Shaping an antibody against a YokU family protein

A cysteine in a loop, flanked by an arginine and a leucine and with several lysines nearby, marks this site on a YokU family protein from Bacillaceae. The binder is an antibody Fv, numbered sequentially along each chain. All structures here are computed rather than measured, so read every effect on binding as a prediction.

Target: MECLWCEEEGAETFLNTVYWELPDGSRSIELKNVPSVKCRACGVDYQEEDIIEKIETQLLLVETKQLPSSVNYEDFIKMPRCLKKNYLK

Starting design: VH: EVQLQQSGPELVKPGASVKISCKASGYDFTIFAMNWMKQSPEKSLEWIGEIIPLIDKTTDNQKFKAKATLTVDKSSSTAYMQLKSLTSEDSAVYYCARSGFNYWGQGTSVTVSS VL: DIVLTQSPASLAVSLGQRATISCRASESLIEDDVDQLQWYQQKPGQPPKVLIYAADMLGSGVPARFSGSGSGTDFSLNIHPVEEDDIAMYFCQQSADDVLTFGGGTKLEIK

Predicted complex (target, then binder):
């Protein structure tokens, strides 16, 4: 696939561990096994826009005080929400 | 520990109104939506609506829009549901539940009789 | 509104056997790649208790003999092995729409 940064072919999907700042800026959590992209040409790694939106939307809708410091991405996106998504509009 | 404590049973006449309370403790009342459900003897659970205490915003099931009014008192961490113009069809057990539905009040029985 | 159809309306199962309860939705319950379907147990005189959320995630403190499966519009609750404590009503519920709806319920009995 084409790299978002350098536009060369050779970017590949992989699962990455990333650190994500909470919306209130209070702390970061470790998200494990996040769908990510790595480019062998320029060496960057990143999350595609749809993955970023899913993480940030979920963080706005769950009780962040109950989040562990480290959580698996798939468990994180299934966490019960305290507000519906339409509240964000 | 999270608790939702509802007001006691109501025996009322047709045409009256009743206001059911749901007092929350053990969590930040303002950031969780509070949901209300009706359970009549012959029917499944019906969702009446929810209220977000922080912004005092409701989302209502249109079926109950004319029947039920949801409010909150943030200072006492208490949610309220007022039912008006009661008929025998309103006889049911009413529940409050915090969004996520892992915590429910004990239920409030409302009996409408002549 | 999203209609949830449960089947059967009641079932009787021998102790130690498997009980399977079906829930079918009138439209897909997937929101942001998550099936927004819950299962509840309700015993007489008590509020419902969540067993399963997000179609297949076990609720806190819920025994592992309860499991959920399915995706999109077709879902199942499985209880194996069935124990006497499992005599109850069971409901599915969706949170994919602004208006939340419940299934009609399934009564589980021990034969």
């Amino acid at each position: 696939m084409e790299c978002l940064w350098c536009e060369e072919e050779g970017a590949e999907t992989f699962l990455n561990t990333v650190y994500w700042e909470l919306p209130d800026g209070s702390r970061s959590i470790e998200l494990k096994n996040v769908p990510s992209v790595k480019c062998r040409a320029c060496g960057v790694d990143y999350q595609e826009e749809d993955i970023i939106e899913k993480i940030e939307t979920q963080l706005l809708l769950v009780e962040t005080k109950q989040l562990p410091s480290s959580v698996n991405y798939e468990d994180f996106i299934k966490m019960p929400r305290c507000l519906k998504k339409n509240y964000l509009k | 520990e999270v608790q939702l404590q509802q007001s006691g049973p109501e025996l009322v006449k047709p045409g009256a109104s009743v206001k059911i309370s749901c007092k929350a403790s053990g969590y930040d009342f303002t950031i969780f939506a509070m949901n209300w459900m009706k359970q009549s003897p012959e029917k499944s659970l019906e969702w009446i609506g929810e209220i977000i205490p922080l912004i005092d915003k409701t989302t209502d099931n249109q079926k109950f829009k004319a029947k039920a009014t949801l409010t909150v008192d943030k200072s006492s961490s208490t949610a309220y549901m007022q039912l008006k113009s009661l008929t025998s069809e309103d006889s049911a057990v009413y529940y409050c539940a915090r969004s996520g539905f892992n915590y429910w009040g004990q239920g409030t029985s409302v009996t409408v009789s002549s | 509104d999203i209609v949830l159809t449960q089947s059967p309306a009641s079932l009787a199962v021998s102790l130690g056997q498997r009980a399977t309860i079906s829930c079918r939705a009138s439209e897909s319950l997937i929101e942001d790649d998550v099936d927004q379907l819950q299962w509840y147990q309700q015993k007489p005189g008590q509020p419902p208790k969540v067993l399963i959320y997000a179609a297949d995630m076990l609720g806190s403190g819920v025994p592992a003999r309860f499991s959920g499966s399915g995706s999109g519009t077709d879902f199942s609750l499985n209880i194996h092995p069935v124990e006497e404590d499992d005599i109850a009503m069971y409901f599915c519920q969706q949170s994919a729409d602004d208006v939340l709806t419940f299934g009609g319920g399934t009564k589980l009995e021990i034969k």

At the start, heavy-chain Ala33 and Ser99 hydrogen-bond to the backbone of target Cys82, and heavy-chain Phe32 rests against the same residue. Acidic side chains, mostly from the light chain, pair with the surrounding positive charges. Each step makes one or more swaps in the best design so far.

After light-chain Tyr53Arg and Asp56Asn, how well does this antibody bind? Far less well, the prediction says, so both swaps are dropped. Light-chain Tyr53 lies against target Pro80, and light-chain Asp56 forms a salt bridge with target Lys78. The variant cannot be placed reliably on the target. Adding a positive charge while removing a negative one plausibly suits this basic patch poorly.

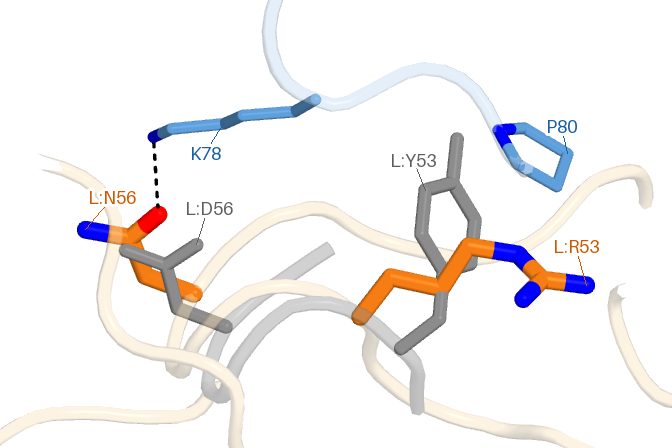
Light-chain Tyr53Arg and Asp56Asn near target Lys78 and Pro80, with old side chains gray, new ones orange and target residues blue. Throughout, dashed lines are the polar contacts of just the one model drawn; the text goes by what most predictions agree on, which may be fewer bonds.

With heavy-chain Phe32Val and light-chain Val34Trp and Asp98Glu, does binding go down? No, it is predicted to stay about level, and the starting design remains. The valine still meets target Cys82 but lets go of target Glu63, while the new light-chain residues keep their predecessors' partners. Heavy-chain Arg98 gains a salt bridge to Glu63 and heavy-chain Ser99 loses its hydrogen bond, so gains and losses may cancel.

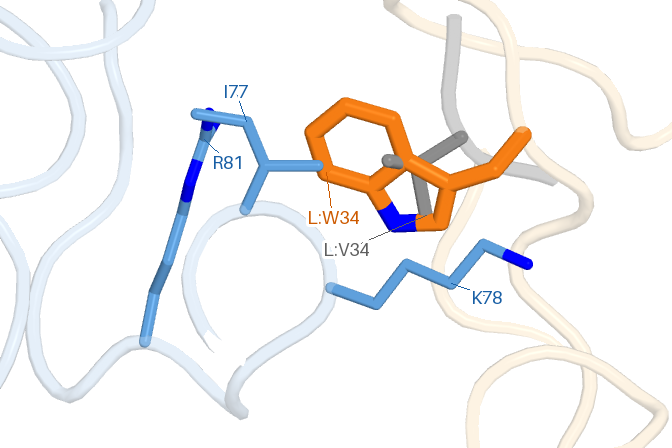
Light-chain Val34Trp beside target Ile77, Lys78 and Arg81.

Does a variant with heavy-chain Phe32Val and Gly100Lys and light-chain Tyr53Leu bind less or more avidly? Far less avidly in the model, and it is discarded. Its placement is too uncertain to show new contacts. The original glycine grazes target Pro80 and Arg81, so a lysine there might bring crowding and repulsion, though the loss of the aromatic rings could also matter.

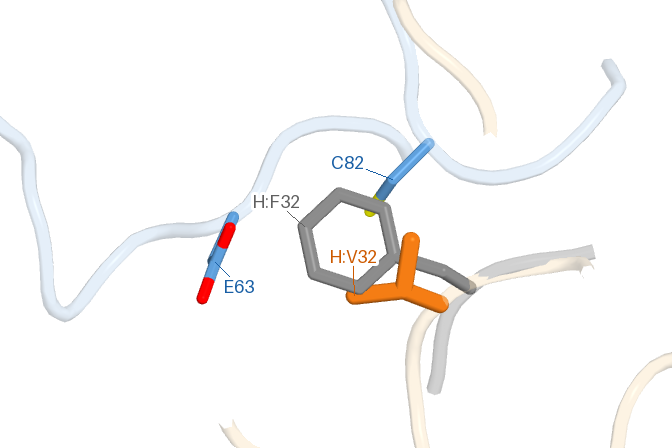
Heavy-chain Phe32Val beside target Glu63 and Cys82.

Weaker or stronger: the binder with light-chain Asp32Glu? Neither, by prediction, so the swap is not kept. Glutamate carries the same charge on a longer arm and preserves the salt bridges to target Arg81 and Lys85. Elsewhere, heavy-chain Arg98 pairs with target Glu63, while heavy-chain Glu50 stops pressing against target Lys84.

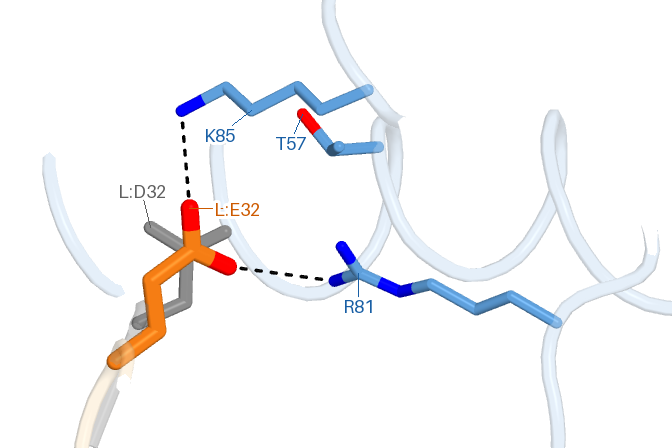
Light-chain Asp32Glu with target Thr57, Arg81 and Lys85.

How well does the antibody bind after heavy-chain Thr59Gln and light-chain Asp32Phe? It is expected to bind less well, and the start stays in place. The threonine only brushes target Lys84, whereas the aspartate pairs with target Arg81 and Lys85. No dependable arrangement emerges for the variant, but phenylalanine cannot form salt bridges, making the lost charge a reasonable suspect.

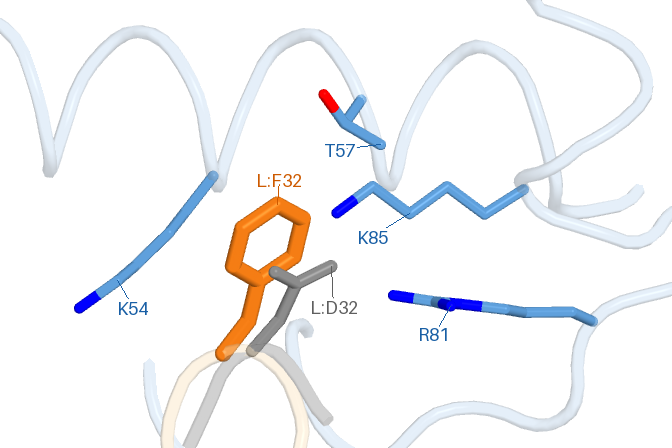
Light-chain Asp32Phe among target Lys54, Thr57, Arg81 and Lys85.

Does binding fall after heavy-chain Ile31Leu and Ile52Ser and light-chain Tyr53Ser? No, computed binding holds roughly steady, and nothing is carried forward. The leucine stays peripheral, the heavy-chain serine loosens contact with target Leu83 and Tyr87, and the light-chain serine leaves target Pro80. Target Lys84 loses its salt bridge to heavy-chain Glu50 but gains contact with heavy-chain Trp47. The contacts do not explain why these losses cost so little.

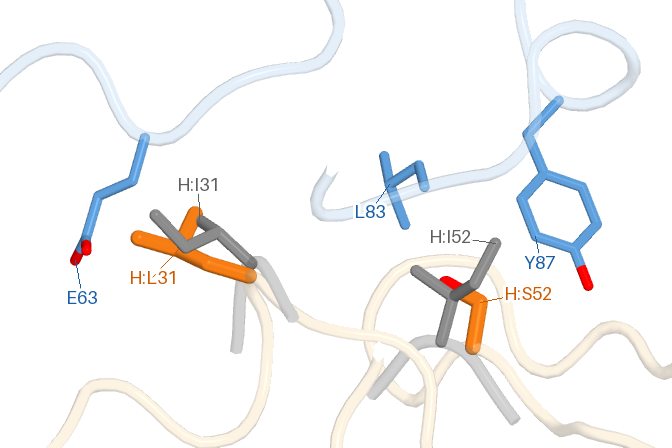
Heavy-chain Ile52Ser and Ile31Leu with target Glu63, Leu83 and Tyr87.

Is binding less or more avid with heavy-chain Asp28Thr and light-chain Asp32Glu? More avid, according to the prediction, and this becomes the best design so far. The contacts shift as they do with Asp32Glu alone, except that light-chain Tyr53 also settles against target Lys78. Since that swap is neutral by itself, Asp28Thr seems to make the difference, alone or in combination. Neither residue at heavy-chain position 28 steadily touches the target, so the reason is unclear.

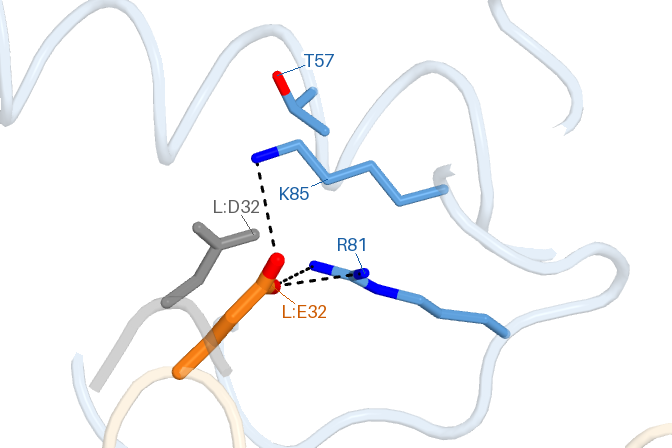
Light-chain Asp32Glu beside target Thr57, Arg81 and Lys85.

Is the binder weaker or stronger with heavy-chain Ile52Val? Stronger in the model, and the swap is kept. Valine is one carbon smaller yet still fits against target Leu83 and Tyr87. Heavy-chain Thr59 gains a hydrogen bond to that tyrosine and heavy-chain Glu50 returns to lie against target Lys84, although light-chain Tyr53 slips off target Lys78. The trimmed side chain may let its neighbors sit more comfortably.

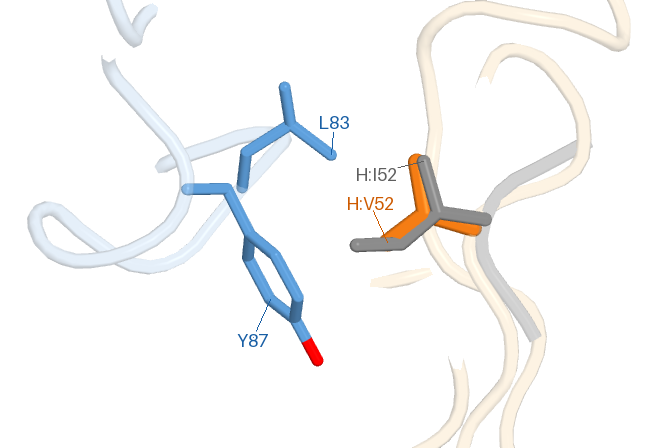
Heavy-chain Ile52Val beside target Leu83 and Tyr87.

After heavy-chain Ile31Thr, Lys57Ile and Asn102Asp, how well does it bind? About as well as before, by prediction, so these swaps are set aside. Heavy-chain position 31 remains at the fringe, and position 102 has no lasting target contact either way. The new isoleucine only skims target Tyr87, where lysine lay close, and heavy-chain Arg98 loses its salt bridge to target Glu63, at little apparent net cost.

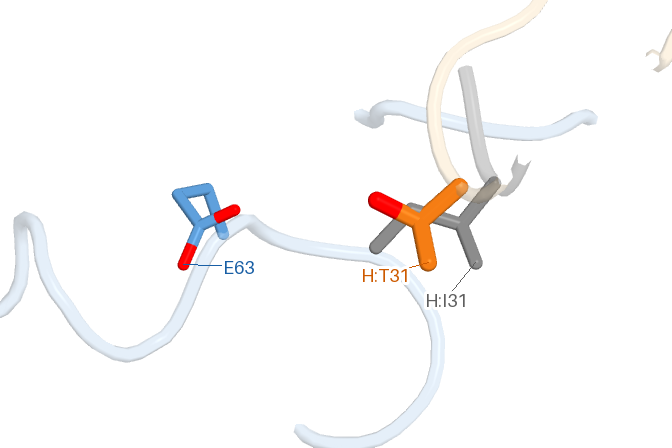
Heavy-chain Ile31Thr near target Glu63.

Do heavy-chain Ile31Thr, Val52Leu and Lys57Glu bring binding down? Yes, predicted binding falls, and the variant is dropped. The threonine stays marginal, leucine still meets target Leu83 and Tyr87, and glutamate scarcely reaches that tyrosine. The previous step tolerates Ile31Thr and a similar loss at heavy-chain position 57, which points tentatively to leucine's shape or glutamate's charge.

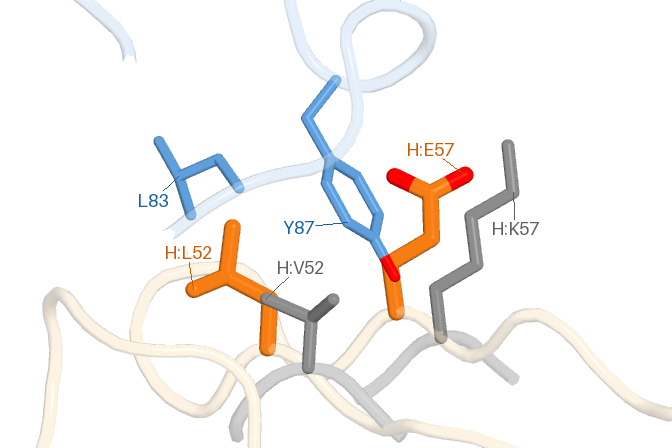
Heavy-chain Val52Leu and Lys57Glu beside target Leu83 and Tyr87.

Does the heavy-chain Gly100Val variant bind less or more avidly than the best design so far? Less avidly, the model suggests, so glycine stays. Glycine lightly touches target Pro80 and Arg81, while valine grazes only the arginine. This lone swap suggests that the binder's loop needs glycine's small size or backbone freedom, which also fits the earlier variant with lysine here.

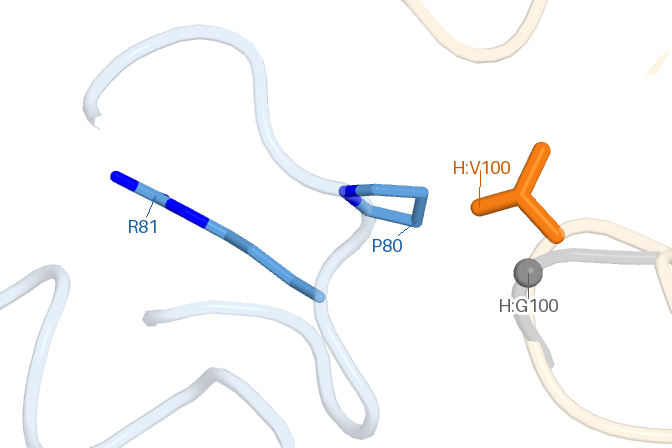
Heavy-chain Gly100Val near target Pro80 and Arg81.

Weaker or stronger: the binder with heavy-chain Ile31Phe and Ile55Tyr and light-chain Asp56Leu? Much weaker, as computed, and none is kept. Leucine gives up the salt bridge to target Lys78, tyrosine loses isoleucine's close fit against target Tyr87, and phenylalanine remains peripheral. Gains elsewhere, including a salt bridge from light-chain Asp98 to target Lys84, do not compensate. Both variants lacking light-chain Asp56 fare very poorly, hinting that its charge matters, though neither isolates it.

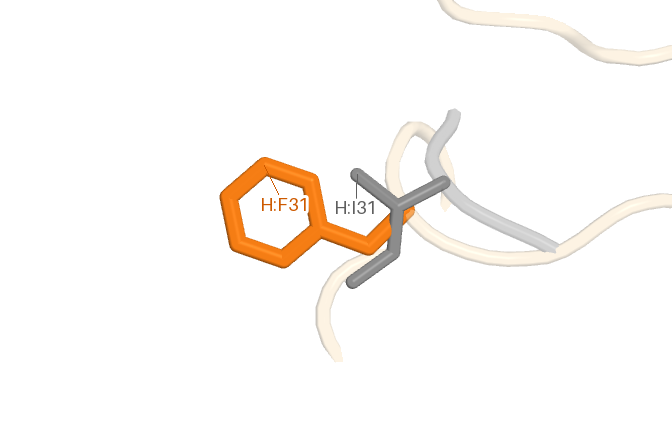
Heavy-chain Ile31Phe, with no target residue near enough to be drawn.

How well does it bind after heavy-chain Asn102Asp and light-chain Val99Thr and Leu100Tyr? Better than before, the prediction says, and all three are carried forward. Both light-chain positions, previously without a steady partner, now engage target Lys84: threonine through a backbone hydrogen bond, and tyrosine by lying against it. Light-chain Asp97 adds a backbone hydrogen bond there too. This cradle may outweigh the lost salt bridges from heavy-chain Glu50 to target Lys84 and heavy-chain Arg98 to target Glu63. The new aspartate makes no steady target contact, but no swap can claim sole credit.

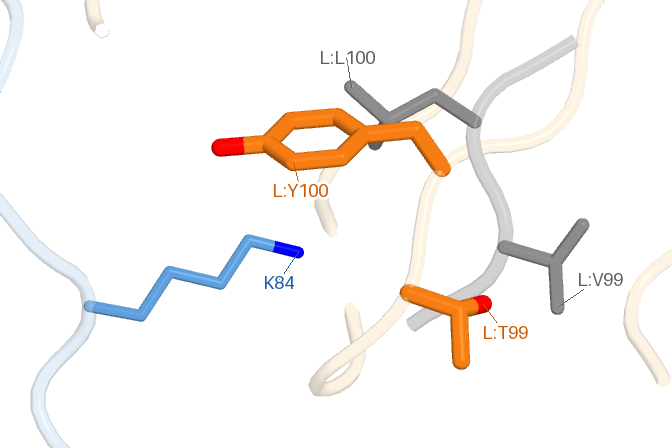
Light-chain Leu100Tyr and Val99Thr beside target Lys84.

Does binding drop with light-chain Tyr53Leu and Asp97Glu? Yes, it is predicted to drop, so both are rejected. Leucine keeps contact with target Pro80 but not target Lys78, which the tyrosine again reaches in the best design so far. Light-chain positions 97 and 99 lose their backbone hydrogen bonds to target Lys84, even as heavy-chain Glu50 recovers its salt bridge. Either swap could be responsible.

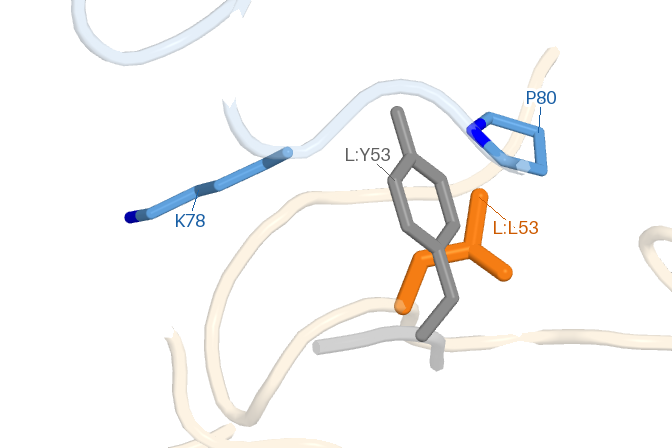
Light-chain Tyr53Leu beside target Lys78 and Pro80.

With heavy-chain Phe32Leu and Thr59Leu and light-chain Asp97Asn, is binding less or more avid? Far less avid in the model, and the swaps are discarded. Heavy-chain Leu32 keeps target Cys82 but loses target Glu63, and heavy-chain Leu59 replaces a hydrogen bond to target Tyr87 with nonpolar contact. Asparagine retains the backbone bond to target Lys84 but removes a negative charge. An earlier variant tolerates the same loss at position 32, so the missing hydrogen bond or charge may matter more.

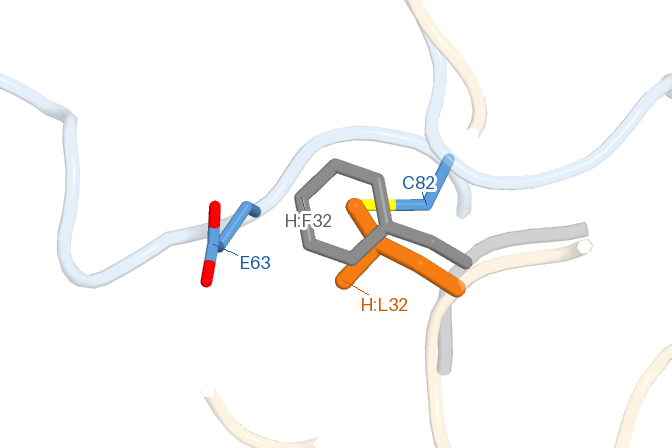
Heavy-chain Phe32Leu beside target Glu63 and Cys82.

The best design overall carries heavy-chain Asp28Thr, Ile52Val and Asn102Asp with light-chain Asp32Glu, Val99Thr and Leu100Tyr. It is predicted to bind far better than the start, with moderate confidence in the modeled interface.

Final design: VH: EVQLQQSGPELVKPGASVKISCKASGYTFTIFAMNWMKQSPEKSLEWIGEIVPLIDKTTDNQKFKAKATLTVDKSSSTAYMQLKSLTSEDSAVYYCARSGFDYWGQGTSVTVSS VL: DIVLTQSPASLAVSLGQRATISCRASESLIEEDVDQLQWYQQKPGQPPKVLIYAADMLGSGVPARFSGSGSGTDFSLNIHPVEEDDIAMYFCQQSADDTYTFGGGTKLEIK

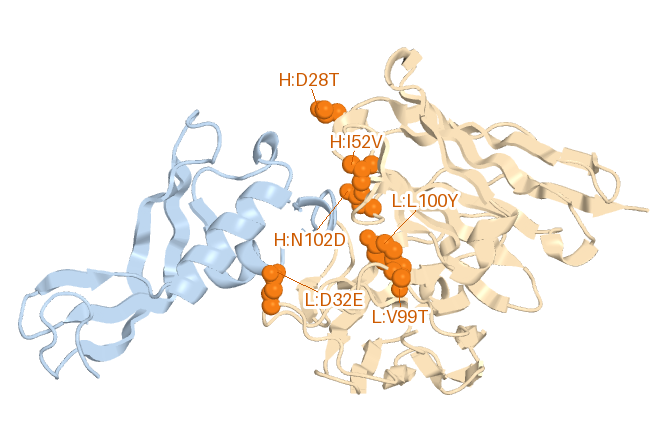
The whole final complex, with the target pale blue, the binder pale orange and side chains that differ from the start as orange spheres.

What, then, does this target want? The predictions favor acidic light-chain residues facing its positive charges: Glu32 for target Arg81 and Lys85, Asp33 for target Lys54, and Asp56 for target Lys78. Around target Lys84, they favor backbone hydrogen bonds involving light-chain Asp97 and Thr99, together with the aromatic light-chain Tyr100.

On the heavy chain, the favored design holds target Cys82 with Phe32, Ala33 and Ser99. It sets a compact, nonpolar Val52 against target Leu83 and Tyr87, and surrounds that tyrosine with close contact from heavy-chain Ile55 and Lys57 and hydrogen bonds from heavy-chain Glu50 and Thr59.

The predictions argue against bulk at heavy-chain Gly100 and, less directly, against removing the light chain's interface acids. Light-chain Tyr53 deserves care, since a variant with serine holds level while those with arginine or leucine fall, always alongside other swaps.